Mutating a nanobody against Elongin-B

The target is Elongin-B: MDVFLMIRRHKTTIFTDAKESSTVFELKRIVEGILKRPPDEQRLYKDDQLLDDGKTLGECGFTSQTARPQAPATVGLAFRADDAFEALRIEPFSSPPELPDVMKPQDSGSSANEQAVQ

The starting nanobody is: EVQLVESGGGLVKPGGSLRLSCAASGFTLSTYGMAWFRQAPGKEREFVSAITPRGMTAYARSVKGRFTISRDNAKNSLYLQMNSLRAEDTAVYYCAATGRATGGAIAMDFDYWGQGTLVTVSS

Predicted starting complex, target first:
Amino acid sequence: MDVFLMIRRHKTTIFTDAKESSTVFELKRIVEGILKRPPDEQRLYKDDQLLDDGKTLGECGFTSQTARPQAPATVGLAFRADDAFEALRIEPFSSPPELPDVMKPQDSGSSANEQAVQ
Amino acid sequence: EVQLVESGGGLVKPGGSLRLSCAASGFTLSTYGMAWFRQAPGKEREFVSAITPRGMTAYARSVKGRFTISRDNAKNSLYLQMNSLRAEDTAVYYCAATGRATGGAIAMDFDYWGQGTLVTVSS
Repeated sequence: MDVFLMIRRHKTTIFTDAKESSTVFELKRIVEGILKRPPDEQRLYKDDQLLDDGKTLGECGFTSQTARPQAPATVGLAFRADDAFEALRIEPFSSPPELPDVMKPQDSGSSANEQAVQ
Repeated sequence: EVQLVESGGGLVKPGGSLRLSCAASGFTLSTYGMAWFRQAPGKEREFVSAITPRGMTAYARSVKGRFTISRDNAKNSLYLQMNSLRAEDTAVYYCAATGRATGGAIAMDFDYWGQGTLVTVSS
């Protein structure tokens, strides 16, 4: 059974799917691929509850009924800074991030040289 | 060159429907994370919906159940079907893309933006 997740930390959001039978550790591997932080520097949470690496997402309460494609469940993420983990903090979903100066509306006429996206 | 061009905006009455399109060029849309954002007058840009390279979707609470994101890989295009429109849906809608995405995972860090298309929901 597939579950659909938002992994969230501060203003960062990662959308991903996973198997209900996948472990918390395997989810940390997905985070590592995107944010480049190894699993031992990550903590994952359901609400305020810290999740154990060896448990499946289903054992943590993420089910295909509650973590749907149109309504993903939230997984909290905290990183270790130096020797201590930061407190879990997730910005509200409606708080827009500041955009980089290099992102421009199409009508500016400056988009011609962006063909190499990889 | 990478371009995202939105279309399909317009004036619609409350309860009505509208379909937005975003034509992508300069990259293969299905390998990118794609999203819709909107910005109402005098407000900051807000998230509406996203889709991952493998097709996982996500929605803001305010639009869940009313809006549907989809794509057509053959046309290299992204879509937003908007149903049961309300006055508060009035905004300029933007298509966005990120290469920081793989399979079913996407980071909300968007490199490319379209110019926007205006949707007005008014009696």

The site centres on an Elongin-B strand running from T12 to D17, flanked by F4, the helix residues I30 and I34, and a loop carrying P69 and Q70. The nanobody's CDR3 pairs with that strand through backbone hydrogen bonds, while CDR2 meets target F4, F15 and D17. Numbering is sequential along each chain, not by an antibody scheme.

All structures and binding effects here are computed, not measured, and may be mistaken. Each mutant is compared with its parent, the best design so far.

Which way does predicted affinity move with T57A and I106M?

Result: Upward, and both mutations are kept. In CDR3, M106 retains isoleucine's backbone hydrogen bond and packing with target F15. In CDR2, A57 grazes F15 as well as P69. The binder resettles, bringing its T52 against F15 and F47 against target M6, while its A105 leaves I34. Neither mutation can be credited alone.

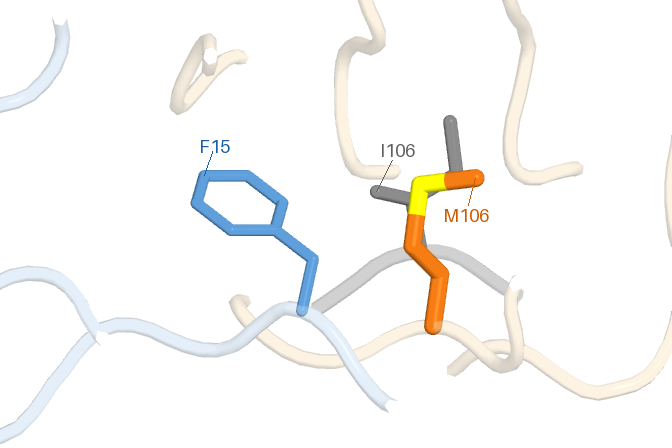
I106M beside target F15, with the old side chain gray, the new one orange and the target blue. Throughout, dashed lines are the polar contacts of just the one model drawn; some don't hold up in repeat predictions, and the text doesn't count them.

Do Y59N and G104K strengthen or weaken the modelled complex?

Result: They weaken it, so the parent stays. CDR2 position 59 loses its packing against target Q70. In CDR3, K104 reaches target T16 and I30 but gives up glycine's backbone pairing with D17, and binder R54 loses its salt bridge to D17. Either mutation could be responsible.

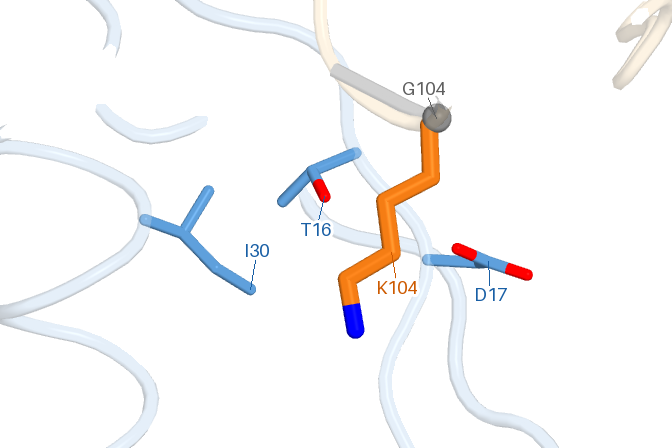
G104K with target T16, D17 and I30, the old binder overlaid on the new pose.

Is A107L expected to make the nanobody bind better?

Result: Yes, by a wide margin, and this becomes the parent. The CDR3 alanine only skims target T13, I14 and I34, whereas leucine rests against I34. Binder A105 regains I34 too, although F47 leaves target M6 and F93. The longer side chain probably fills space between the target's strand and helix.

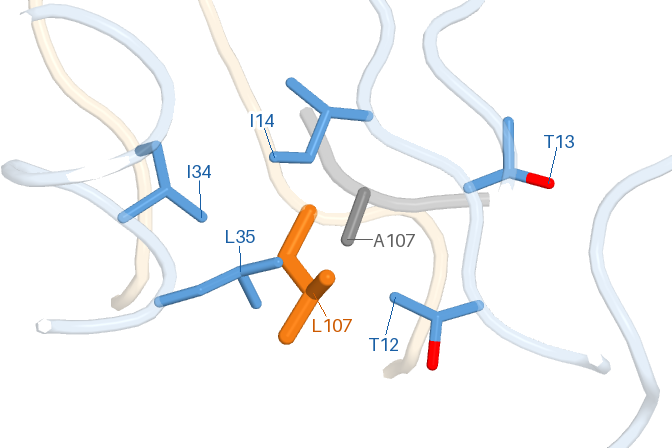
A107L among target T12, T13, I14, I34 and L35.

Is the G103A mutant predicted to bind better than the parent, worse, or the same?

Result: About the same, so it is not kept. Neither residue makes lasting contact with the target from this CDR3 position, so the added methyl group seems to have nothing to engage.

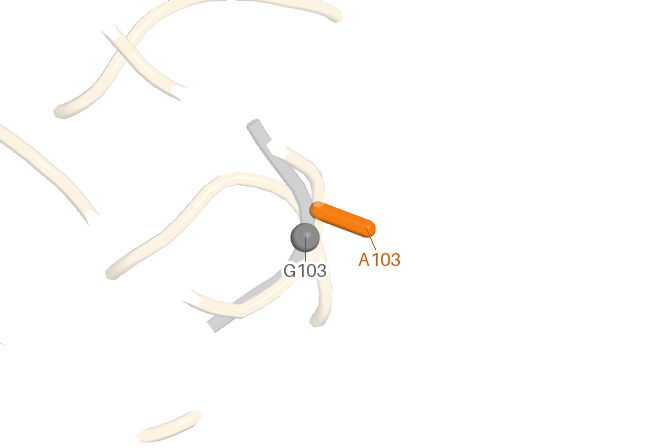
G103A, with no target residue near enough to draw.

Where does computed affinity go with R54L and A58L?

Result: Hardly anywhere, and the parent stands. In CDR2, losing arginine removes the salt bridge to target D17, while L58 lies against F15 as alanine does. Binder A105 slips off I34. The salt bridge may be dispensable, though the mutations could also offset each other.

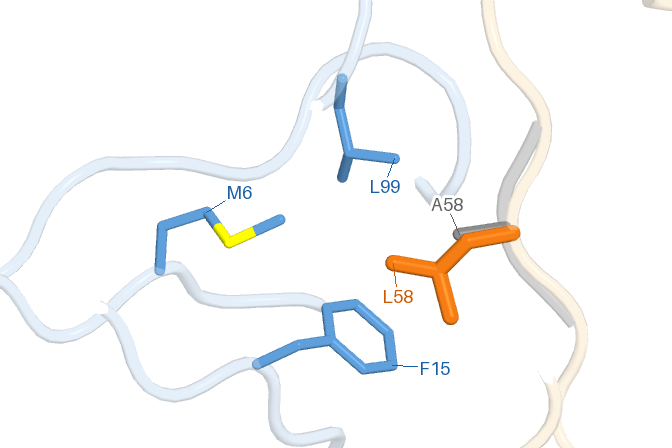
A58L with target M6, F15 and L99, the old binder overlaid on the new pose.

Do L107F and F110R tighten or loosen the predicted complex?

Result: They loosen it greatly and are discarded. In the parent's CDR3, L107 sits against target I34 and F110 brushes P97. The mutant has no reliable bound arrangement, so its contacts cannot be read. A rigid ring crowding position 107 or a new charge at 110 might be the cause.

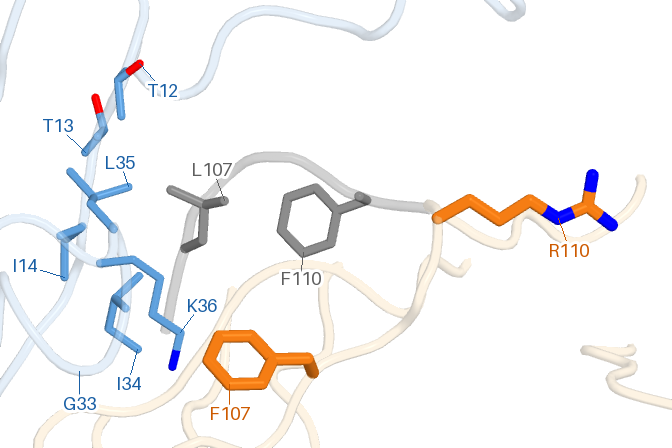
L107F and F110R overlaid on the parent's pose, near target T12 to I14 and G33 to K36.

Do M56F and A105N improve predicted binding?

Result: No, it becomes far worse, and neither is kept. In the parent, M56 in CDR2 contacts target F4 and D17, and A105 in CDR3 nestles against T16 and I34. The mutant cannot be placed with confidence. Both mutations add bulk, so crowding at either site is plausible.

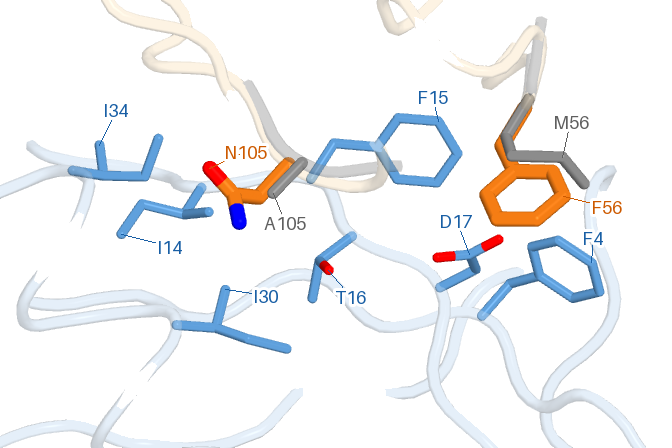
M56F and A105N overlaid on the parent's pose, near target F4, I14 to D17, I30 and I34.

How does T52G compare with the parent in modelled binding?

Result: Worse, so threonine stays. This CDR2 side chain leans on target F15, and glycine has nothing to offer in its place. Binder T102 picks up I34, apparently too little to make up for the lost cover on the aromatic ring.

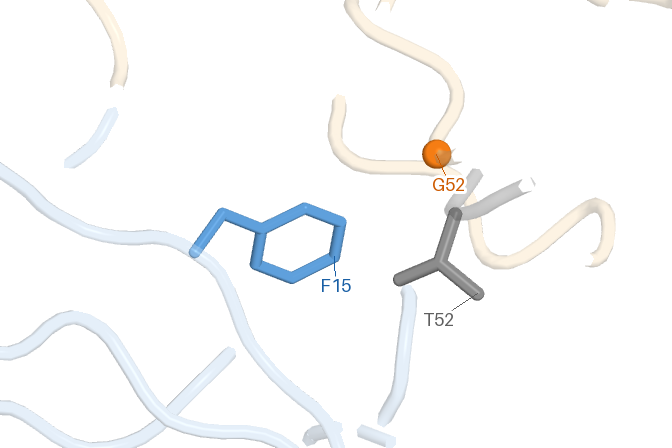
T52G beside target F15.

In which direction does M56S move predicted affinity?

Result: Sharply upward, giving a new parent. Serine keeps methionine's contacts with target F4 and D17, adds F15, and hydrogen-bonds to D17. A smaller side chain may let CDR2 settle more snugly against the strand, though this mutant alone cannot separate size from hydrogen bonding.

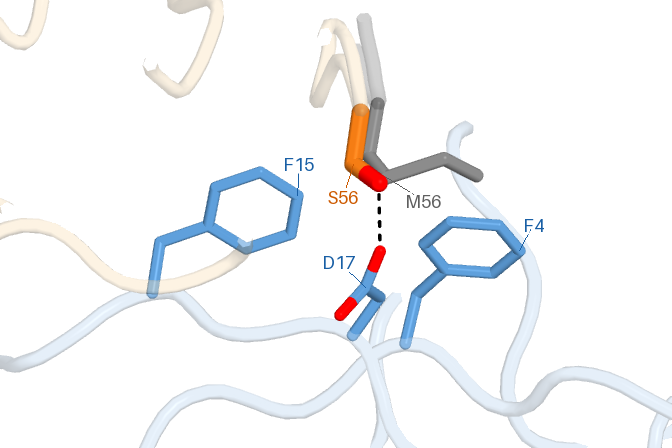
M56S with target F4, F15 and D17.

Does G104N strengthen or weaken the computed complex?

Result: Neither, and glycine stays. Asparagine preserves this position's backbone hydrogen bonds to target T16 and D17, and adds packing and hydrogen bonding at D17. Binder Y59 gains packing with P69, but R54 loses its D17 salt bridge. The gains and the loss may cancel.

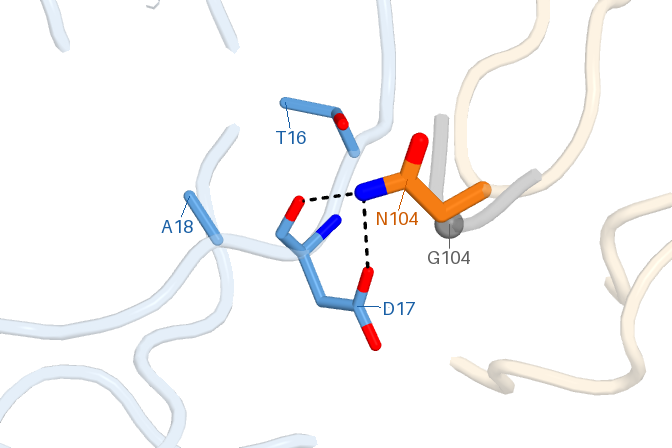
G104N with target T16, D17 and A18.

Is L107Q predicted to help binding?

Result: No, it stays about the same, and leucine is retained. Glutamine trades firm contact with target I34 for light contact with T12, T13, I14, I34 and L35. Since a polar residue of similar size does as well, leucine's advantage over alanine may owe more to reach than to hydrophobicity.

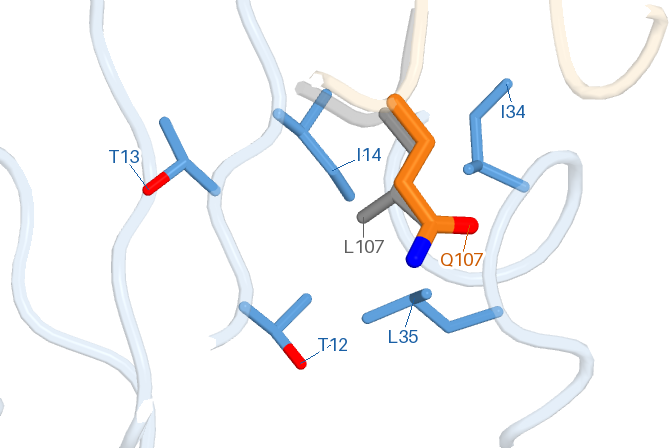
L107Q among target T12, T13, I14, I34 and L35.

Is A105F better, worse or the same for expected binding?

Result: Much worse, and it is dropped. Alanine fits against target T16 and I34, whereas the phenylalanine mutant finds no dependable placement. The space between strand and helix is probably too tight here for a ring, which would also fit the outcome of the pair containing A105N.

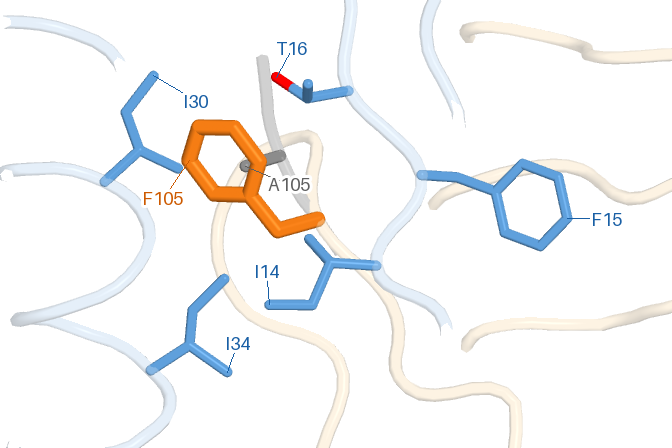
A105F with target I14, F15, T16, I30 and I34.

Which way does Y59W shift modelled affinity?

Result: It stays roughly put, so tyrosine remains. Tryptophan keeps the parent's backbone hydrogen bond to target P69 and moves its packing from Q70 to P69. Binder K64 no longer sits near the similarly charged target R68, with no evident net benefit. Either aromatic residue seems to suit this loop.

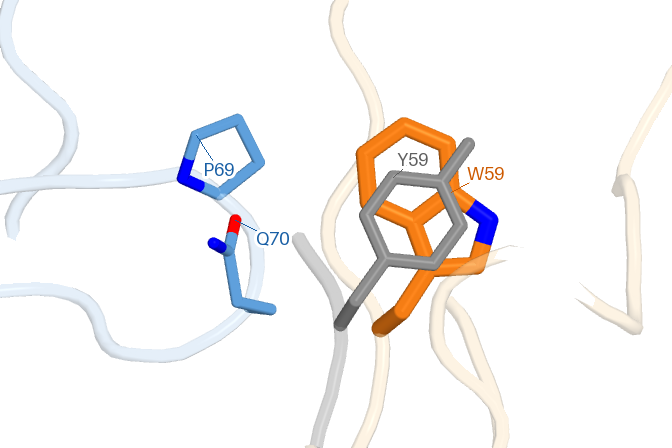
Y59W beside target P69 and Q70.

Does S56A make the predicted complex stronger or weaker?

Result: Neither, and serine is kept. Alanine still contacts target F15 and D17 but loses F4 and the hydrogen bond to D17. This suggests that the gain from M56S comes mainly from shedding bulk.

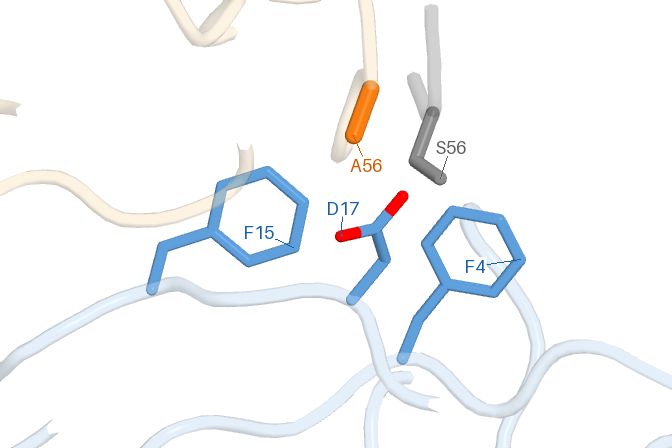
S56A with target F4, F15 and D17.

Does A101I raise computed affinity?

Result: No, it lowers it, and the parent stands. Both residues merely graze target I34 from CDR3, but the binder shifts. Its G104 loses the backbone hydrogen bonds to T16 and D17, and Y59 its bond to P69, while T102 gains I34. The branched side chain appears to disturb backbone pairing indirectly.

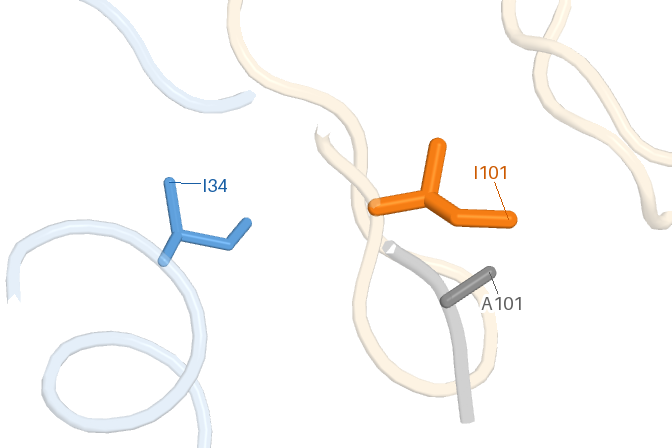
A101I beside target I34.

Is the mutant with R54K and G104R predicted to bind better, worse or the same?

Result: About the same, so neither is adopted. K54 does not reproduce arginine's salt bridge to target D17. R104 holds the backbone bonds to T16 and D17, bonds further to the D17 backbone and reaches I30, while binder Y59 gains packing with P69. A long side chain at 104 thus seems tolerable when the pairing survives.

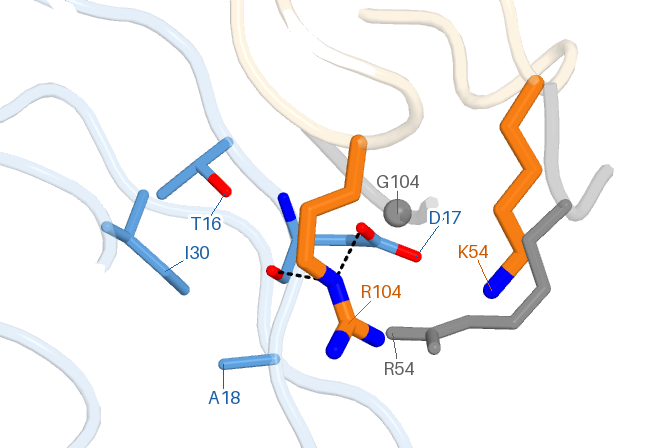
G104R and R54K with target T16, D17, A18 and I30.

The best design overall carries M56S, T57A, I106M and A107L, and is predicted to bind far better than the start, with a confidently modelled interface: EVQLVESGGGLVKPGGSLRLSCAASGFTLSTYGMAWFRQAPGKEREFVSAITPRGSAAYARSVKGRFTISRDNAKNSLYLQMNSLRAEDTAVYYCAATGRATGGAMLMDFDYWGQGTLVTVSS

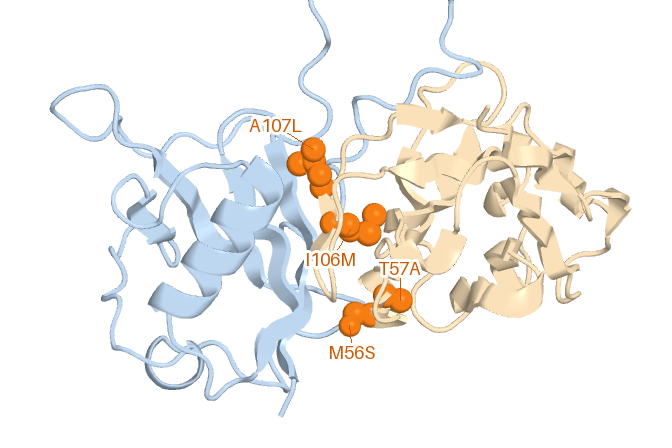
The whole final complex, with the target pale blue, the binder pale orange and side chains that differ from the start as orange spheres.

The predictions favor a binder whose CDR3 backbone, at positions 104, 106 and 108, pairs with Elongin-B's D17, F15 and T13. They also favor surrounding target F15, here with binder T52, S56, A58, M106 and M108. Position 56 does best small, as serine or alanine. Facing target I34, alanine suits position 105, and a medium-length side chain such as leucine or glutamine suits 107. An aromatic residue at 59 serves the target loop at P69 and Q70, while the salt bridge from binder R54 appears replaceable.

The changes to avoid, by these predictions, are added bulk at binder 101 or 105, removal of the side chain at 52, and anything that breaks backbone pairing with target D17. L107F with F110R, and M56F with A105N, are strongly disfavored as pairs, though each mutation's share is unknown.